# Nanobody design against an SMc04008-like domain-containing protein

The target is an SMc04008-like domain-containing protein from an unclassified Erythrobacter.

Target sequence: MTDHNDPLDTLDDQYAAAAFRRLVRHLRHRHDAQNIELMGLAGFCRNCLADWIRDAGYEGDKAQARELIHGMPMEEWKATRQLPATEEQIAAMEKSLTRNKPDLR

Starting nanobody, numbered sequentially along the chain: EVQLVESGGGLVQAGGSLRLSCAASGSTLSDFHSRWYRQAPGKQRELVASIPDDEYKYYVDSVKGRFTISRDNAENTLYLQMNSLKPEDTAVYYCWDQTPGRGYKYYWGQGTQVTVSS

A model of the two together, with the target as the first chain:
Amino acid sequence: MTDHNDPLDTLDDQYAAAAFRRLVRHLRHRHDAQNIELMGLAGFCRNCLADWIRDAGYEGDKAQARELIHGMPMEEWKATRQLPATEEQIAAMEKSLTRNKPDLR
Amino acid sequence: EVQLVESGGGLVQAGGSLRLSCAASGSTLSDFHSRWYRQAPGKQRELVASIPDDEYKYYVDSVKGRFTISRDNAENTLYLQMNSLKPEDTAVYYCWDQTPGRGYKYYWGQGTQVTVSS
Repeated sequence: MTDHNDPLDTLDDQYAAAAFRRLVRHLRHRHDAQNIELMGLAGFCRNCLADWIRDAGYEGDKAQARELIHGMPMEEWKATRQLPATEEQIAAMEKSLTRNKPDLR
Repeated sequence: EVQLVESGGGLVQAGGSLRLSCAASGSTLSDFHSRWYRQAPGKQRELVASIPDDEYKYYVDSVKGRFTISRDNAENTLYLQMNSLKPEDTAVYYCWDQTPGRGYKYYWGQGTQVTVSS
């Protein structure tokens, strides 16, 4: 009676963790992809990954989680990597976020 | 558990100002995904302003330059400063927030009425 059986749920945690770390390091390398652009494309960004590790039980606070994901303190990331968002990027993000409602039940 | 409660609505003459507040209880407001919506009689609910990230604020064109969204983390409160109000701003205003922790949980306030008379 496990009524749903998503194969992702059976992936060994070791493999999932390794893939996640590779994803995070890849996103650090691709700092040209701005958080605002990721939000517009997919409804999540590096800050969301920081939230997700805290959801999973990471005991660091928000700033520690953001630093863990970005590979540097967030103030340094904003000063050295982040570009000002354009009006088009902000609009794209808002449109994208309306699709994030996984649900309200 | 999490509740959002709006306040600050009321009746105001055109050209006036109001400041709406949305106080959260049961959890802290999201740093990432706070919004104000409004719904006029007979119309669909529409987004008015949002703070999807600390760095970014969005406003619908009809309120740009007149409304300002802000958040006070110390008071756990989201605000909407509404200046130069017009009769077409008359609506029930709702706050909306996505709290961190446990993924994408979304919360709506119960709404506060704003009525702008000429």

All structures and binding outcomes here are computed predictions, not assay measurements.

## Mutant 1

What is the verdict on E55→K/Y106→A?

Prediction: Detrimental. The replacements reverse a charge in CDR2 and remove an aromatic ring from CDR3. Neither the starting nanobody nor this mutant has a reliable pose, so contacts cannot explain the decline.

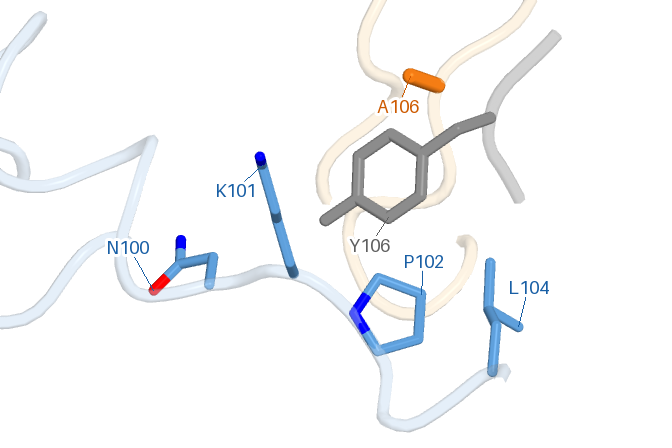
Y106→A, with the old side chain in gray, the new one in orange, and target residues N100, K101, P102 and L104 in blue. Dashes in these pictures mark polar contacts in a single prediction; the description keeps to bonds found in a majority of the models.

## Mutant 2

If I introduce Y58→R, does binding go down?

Prediction: Yes, it drops. A CDR2 ring gives way to a flexible, positively charged side chain. The pose is uncertain with either residue, leaving the cause open, and the starting design remains the running best.

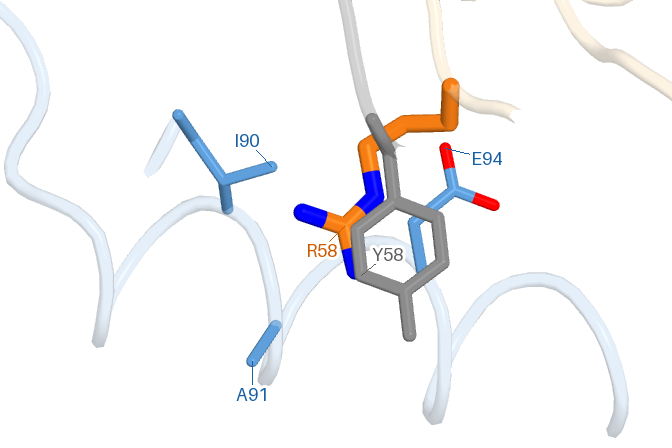
Y58→R near target residues I90, A91 and E94.

## Mutant 3

Is the K57→H mutant a stronger binder than the running best?

Prediction: Yes, stronger. The nanobody now has a credible pose, in which this CDR2 histidine just grazes the target's I90. So slight a contact does not account for the gain. K57→H is carried forward.

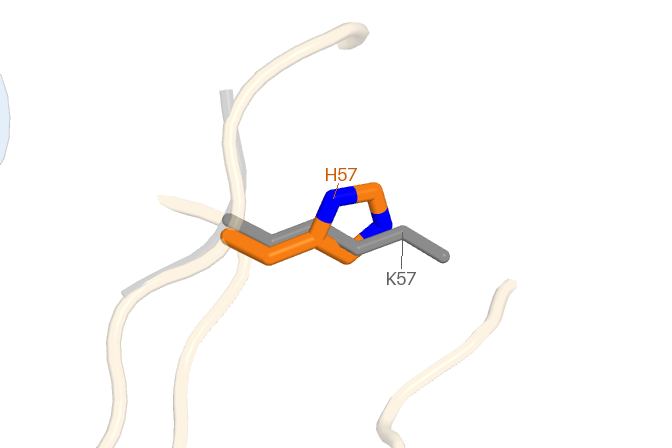
K57→H, with no target residue close enough to be drawn.

## Mutant 4

How does Y106→D affect affinity for the target?

Prediction: Affinity decreases sharply. In the running best, this CDR3 tyrosine only brushes P102 in a target loop, yet with aspartate no dependable pose remains. That faint contact is too little to explain the loss.

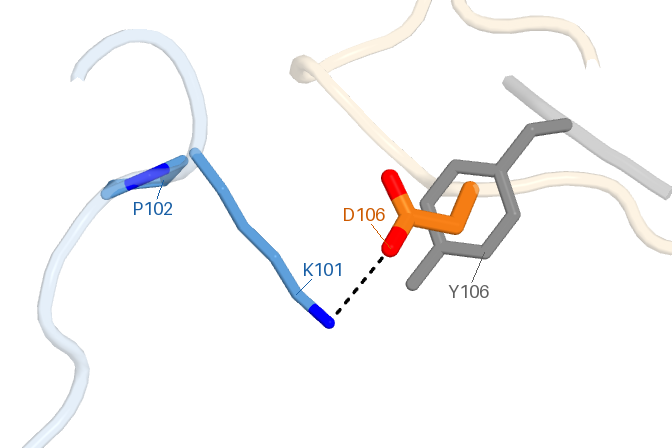
Y106→D beside target residues K101 and P102.

## Mutant 5

Does D54→W/E55→Q undermine what the running best already does well?

Prediction: Yes, severely. In CDR2, D54 forms a salt bridge with the target's R66, and E55 hydrogen-bonds to the target's Q82. The mutant removes both negative charges, adds a bulky ring and has no settled pose. Either replacement could be responsible.

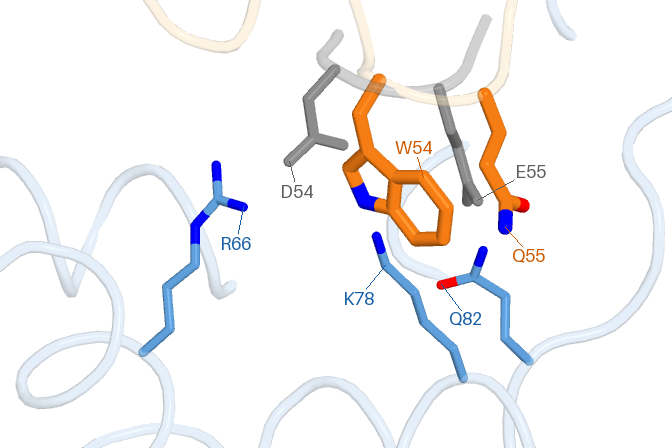
D54→W/E55→Q laid onto the running best's pose, with target residues R66, K78 and Q82.

## Mutant 6

What is the verdict on R35→W?

Prediction: Strongly detrimental. This CDR1 arginine grips a target helix through a salt bridge with E94 and a hydrogen bond to T98. With tryptophan the pose becomes uncertain, probably because an uncharged ring cannot reproduce that pair of polar contacts.

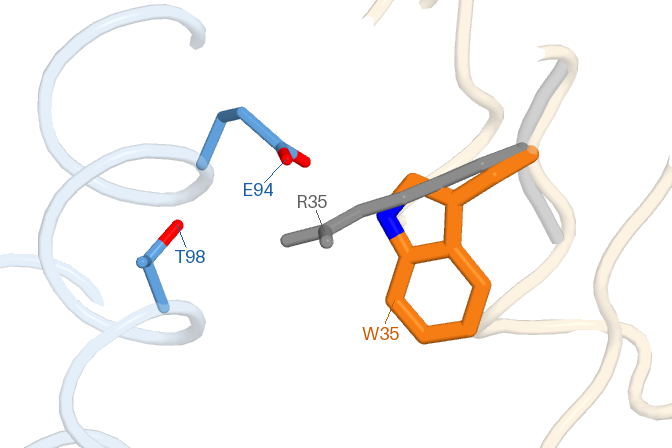
R35→W laid onto the running best's pose, with target residues E94 and T98.

## Mutant 7

If I introduce D54→Q, does binding go down?

Prediction: Yes, it drops steeply, and no reliable pose remains. Glutamine is polar but lacks the charge that pairs the nanobody's D54 with the target's R66. As with mutant 5, this suggests that the current pose relies on an acid facing that arginine.

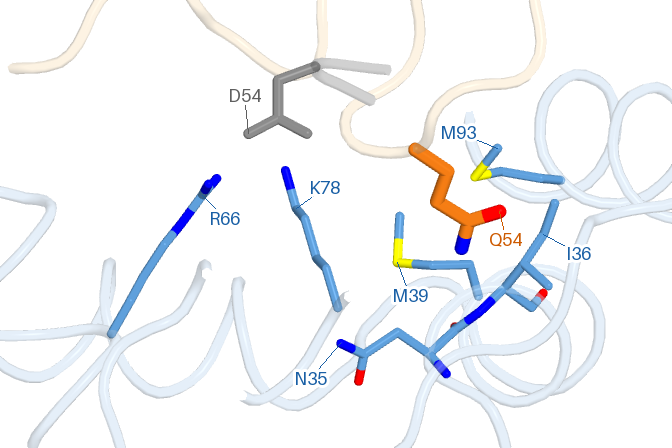
D54→Q laid onto the running best's pose, with target residues including M39, R66 and K78.

## Mutant 8

Is the P52→V mutant a stronger binder than the running best?

Prediction: Yes, far stronger. The CDR2 proline rests against the target's M93, whereas valine reaches both M93 and L97. Its branched, nonpolar side chain seems well suited to this greasy stretch of helix.

Contacts shift elsewhere too. The nanobody's F32 now packs against the target's C48, its D53 hydrogen-bonds to the target's N47, and its Q98 bonds to the backbone of the target's N100. The salt bridge from the nanobody's D54 to the target's R66 disappears, so it is evidently dispensable in this arrangement. P52→V is carried forward.

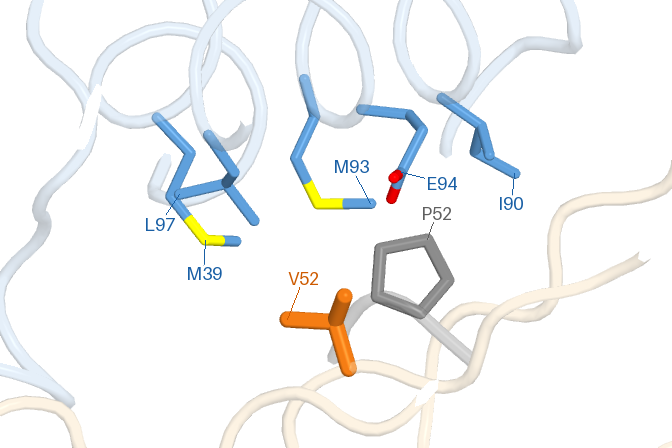
P52→V among target residues M39, I90, M93, E94 and L97.

## Mutant 9

How does H33→L affect affinity for the target?

Prediction: There is no discernible effect. The CDR1 histidine hydrogen-bonds to the target's E94 and leans on the target's L97. Leucine keeps only the packing, which suggests that the hydrogen bond adds little. The running best keeps histidine.

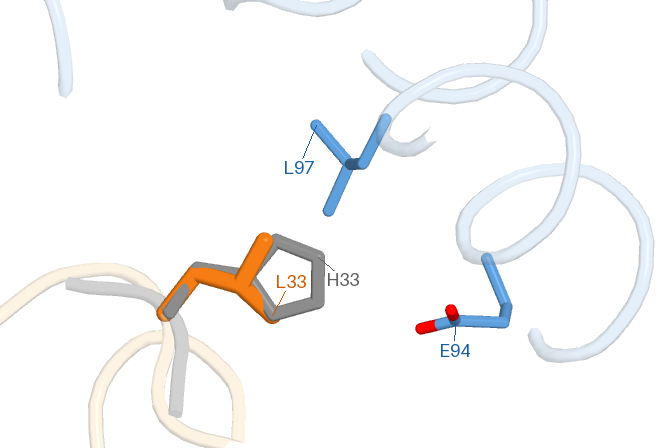
H33→L beside target residues E94 and L97.

## Mutant 10

Does H33→Q/Y104→W undermine what the running best already does well?

Prediction: No, it builds on it. In CDR1, glutamine preserves histidine's hydrogen bond to the target's E94 and its packing against L97. In CDR3, tyrosine contacts only the target's N100, while the larger tryptophan also reaches C48 and W52. The nanobody's P100 gains contact with the target's C48 as well.

The broader nonpolar contact is a plausible source of the gain, but neither replacement is tested alone. Both are carried forward.

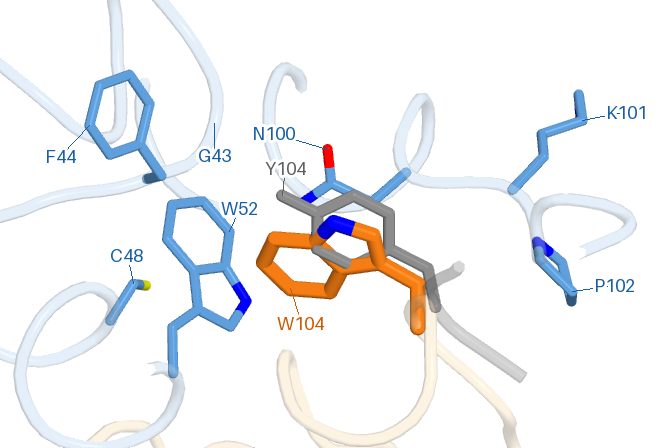
Y104→W with target residues including F44, C48, W52 and N100.

## Mutant 11

What is the verdict on E55→I/Y58→P?

Prediction: Strongly detrimental, with no trustworthy pose. In CDR2, E55 forms a salt bridge with the target's K78 and a hydrogen bond to Q82, while Y58 lies across the target's I90, A91 and E94. Isoleucine can make neither polar contact, and proline removes the ring while constraining the backbone. Their shares of the loss cannot be separated.

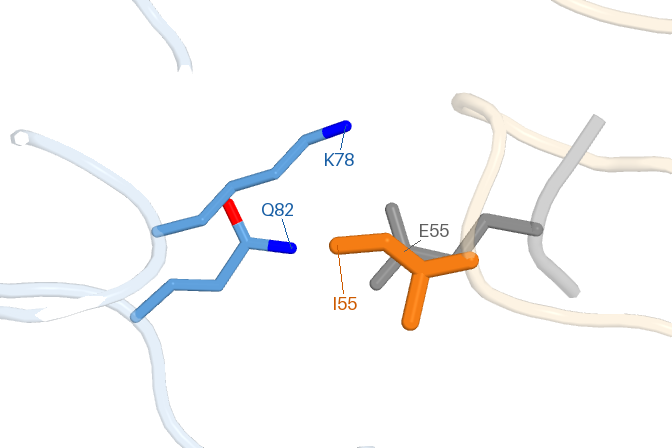
E55→I beside target residues K78 and Q82.

## Mutant 12

If I introduce W104→P, does binding go down?

Prediction: Yes, it drops steeply. The CDR3 tryptophan covers the target's C48, W52 and N100, whereas proline makes no lasting contact. The nanobody also loses the salt bridge from D31 to the target's K62, and the packing of V52 and Y56 against the target's M39. Its D53 ends up near another negative charge, the target's D51. The large ring appears to help seat the whole interface.

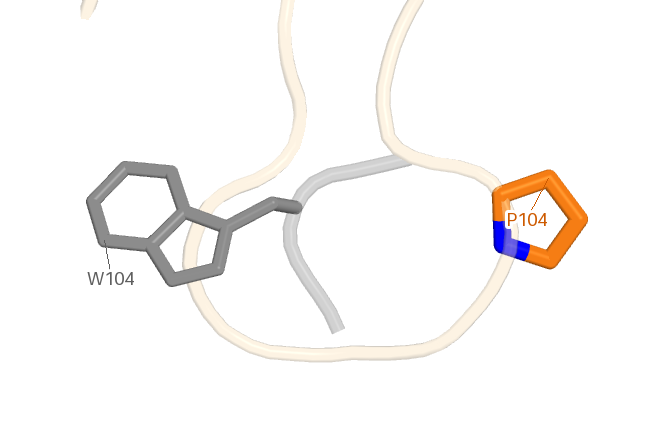
W104→P, with the old nanobody laid onto the new pose and no target residue close enough to be drawn.

## Mutant 13

Is the D31→F mutant a stronger binder than the running best?

Prediction: No, far weaker. This CDR1 aspartate meets the target's K62 through a salt bridge, packing and a backbone hydrogen bond. Phenylalanine retains only the backbone bond. The nanobody's R35, L47 and Y58 also lose contacts with the target's T98, E94 and I90, respectively, so the charge pair probably steadies more than its immediate surroundings.

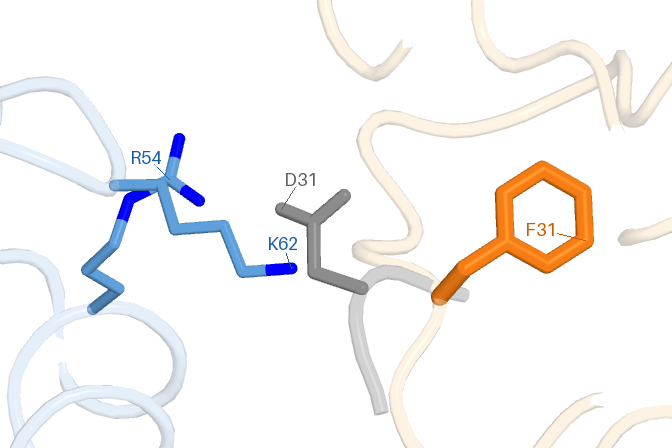
D31→F near target residues R54 and K62.

## Mutant 14

How does R35→G affect affinity for the target?

Prediction: Affinity decreases sharply. Glycine in CDR1 gives up arginine's bonds to the target's E94 and T98. The nanobody's F32, Q98 and R102 also lose contacts with the target's M39, N100 and D55, respectively, although its Y106 gains packing against the target's K101. With both tryptophan and glycine faring badly, arginine's charge and reach seem to be what matters.

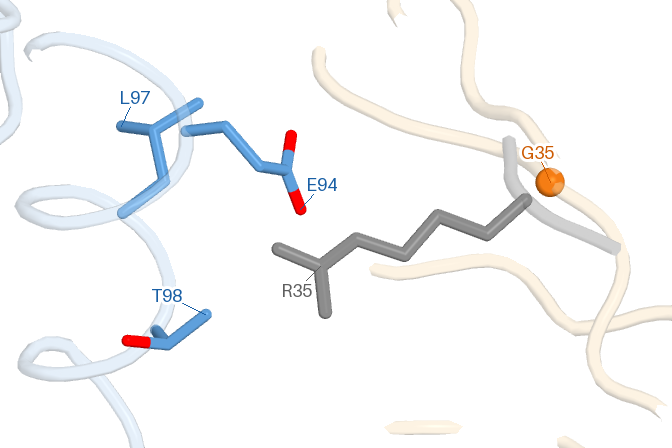
R35→G near target residues E94, L97 and T98.

## Mutant 15

Does G101→S/Y106→D undermine what the running best already does well?

Prediction: No, it keeps pace. In CDR3, glycine only skims the target's W52 and D55, while serine hydrogen-bonds to D55. At nanobody position 106, tyrosine's packing against the target's P102 gives way to aspartate's packing and salt bridge with K101. Meanwhile, the nanobody's Q98, R102 and G103 lose hydrogen bonds to the target's N100, D55 and D103, respectively.

Gains and losses may cancel. Y106→D is costly in mutant 4, so its effect seems to depend on the surrounding sequence. Neither replacement is kept.

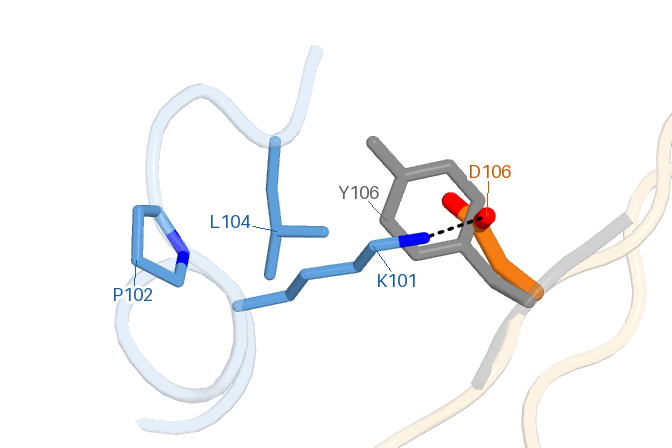
Y106→D beside target residues K101, P102 and L104.

## Mutant 16

What is the verdict on D53→G?

Prediction: Strongly detrimental. In the running best, this CDR2 aspartate hydrogen-bonds to the target's N47 and now supplies the salt bridge to R66. Glycine offers no side chain for either and may loosen the loop. The mutant has no convincing pose.

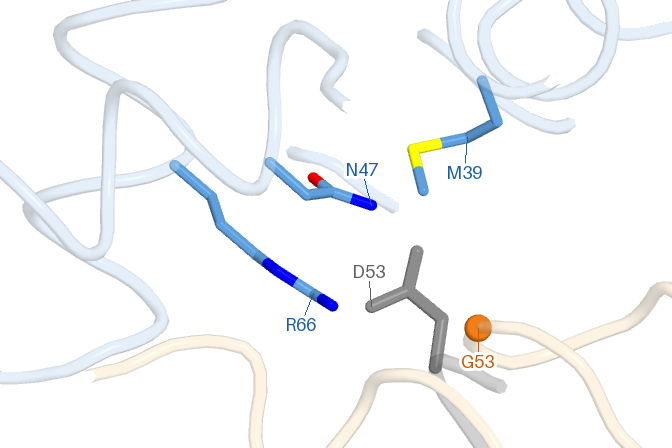
D53→G near target residues M39, N47 and R66.

## Mutant 17

If I introduce R102→G, does binding go down?

Prediction: No, it holds steady. This CDR3 position hydrogen-bonds to the target's D55 through its backbone, and glycine does the same. The arginine side chain appears to contribute little, and the running best is unchanged.

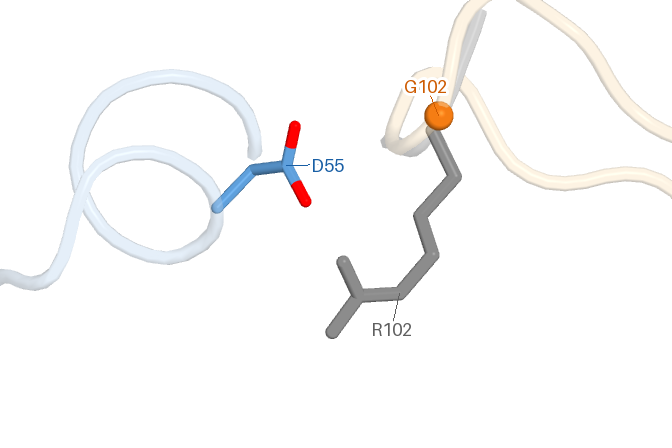
R102→G beside target residue D55.

## Mutant 18

Is the P100→S mutant a stronger binder than the running best?

Prediction: No, about equivalent. The CDR3 proline nestles against the target's C48, D51 and W52, with a backbone hydrogen bond to W52. Serine keeps that bond and the C48 contact, trading the other packing for a hydrogen bond to D51. The nanobody's W104 also gains contact with the target's F44. The exchange looks even, and proline stays.

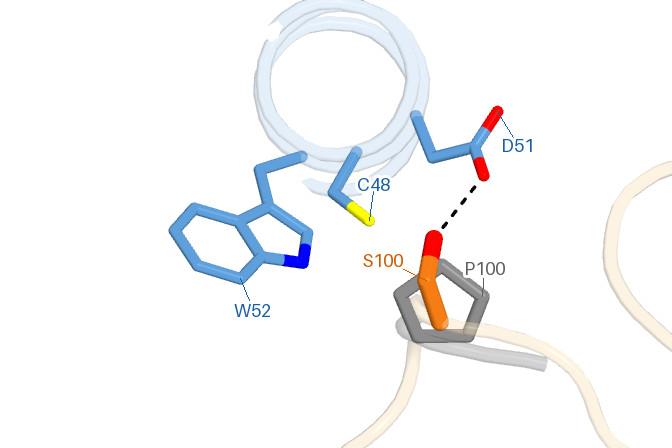
P100→S with target residues C48, D51 and W52.

## Mutant 19

How does D53→A/R102→Y affect affinity for the target?

Prediction: Affinity decreases. Alanine in CDR2 loses aspartate's bonds to the target's N47 and R66. Tyrosine in CDR3 only grazes the target's D55, in place of the earlier backbone hydrogen bond, while the nanobody's W104 picks up the target's F44. Mutants 16 and 17 make the missing aspartate the likelier cause, though tyrosine is not tested alone.

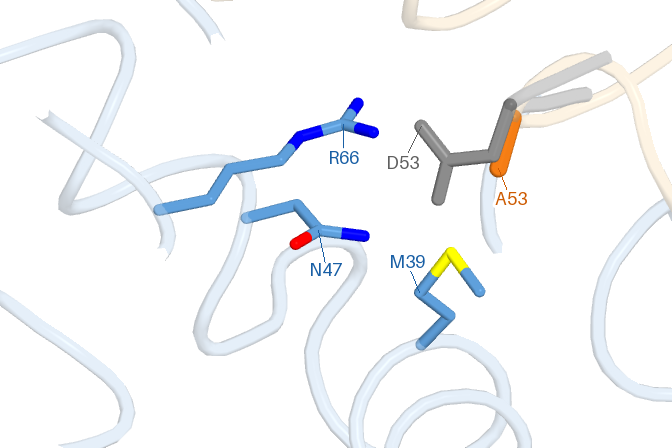
D53→A near target residues M39, N47 and R66.

## The final design

The overall best is mutant 10, which carries H33→Q/P52→V/K57→H/Y104→W. It has a confidently modelled interface and is predicted to bind far better than the starting nanobody.

Final sequence: EVQLVESGGGLVQAGGSLRLSCAASGSTLSDFQSRWYRQAPGKQRELVASIVDDEYHYYVDSVKGRFTISRDNAENTLYLQMNSLKPEDTAVYYCWDQTPGRGWKYYWGQGTQVTVSS

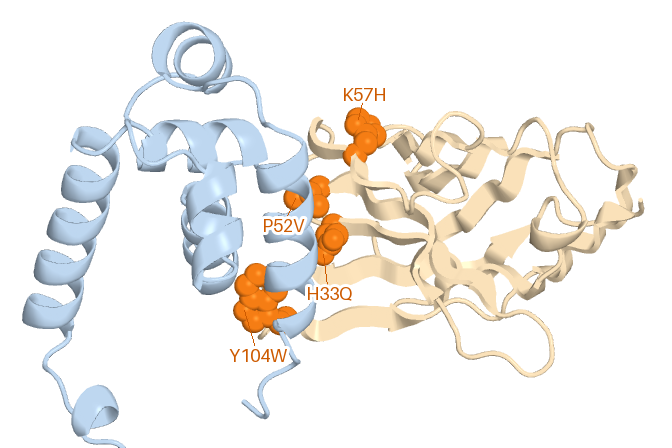
The final complex, with the target in pale blue, the nanobody in pale orange and side chains that differ from the start as orange spheres.

## What this target wants from a binder

The predictions favor nonpolar packing in two areas. The target's M39, M93 and L97 suit a branched side chain at nanobody position 52, flanked by the rings of F32 and Y56, which are never varied. The target's C48 and W52 suit a large aromatic at nanobody position 104. The nanobody's Y58 adds a ring against the target's I90 and A91.

Around this packing, the predictions favor complementary charges: nanobody R35 against target E94, D31 against K62, and D53 against R66. The nanobody's E55, facing the target's K78 and Q82, probably belongs with them, though it is only ever changed alongside another residue. Histidine is preferred to lysine at nanobody position 57 for reasons the contacts leave open.

There is more predicted freedom at nanobody positions 33, 100 and 102, where leucine, serine and glycine, respectively, each preserve the main contact. The changes to avoid are stripping the charge from the salt-bridging positions and putting proline in place of the ring at 104. Replacing the nanobody's D54 or Y106 also calls for caution, since either can cost an earlier design its modelled pose.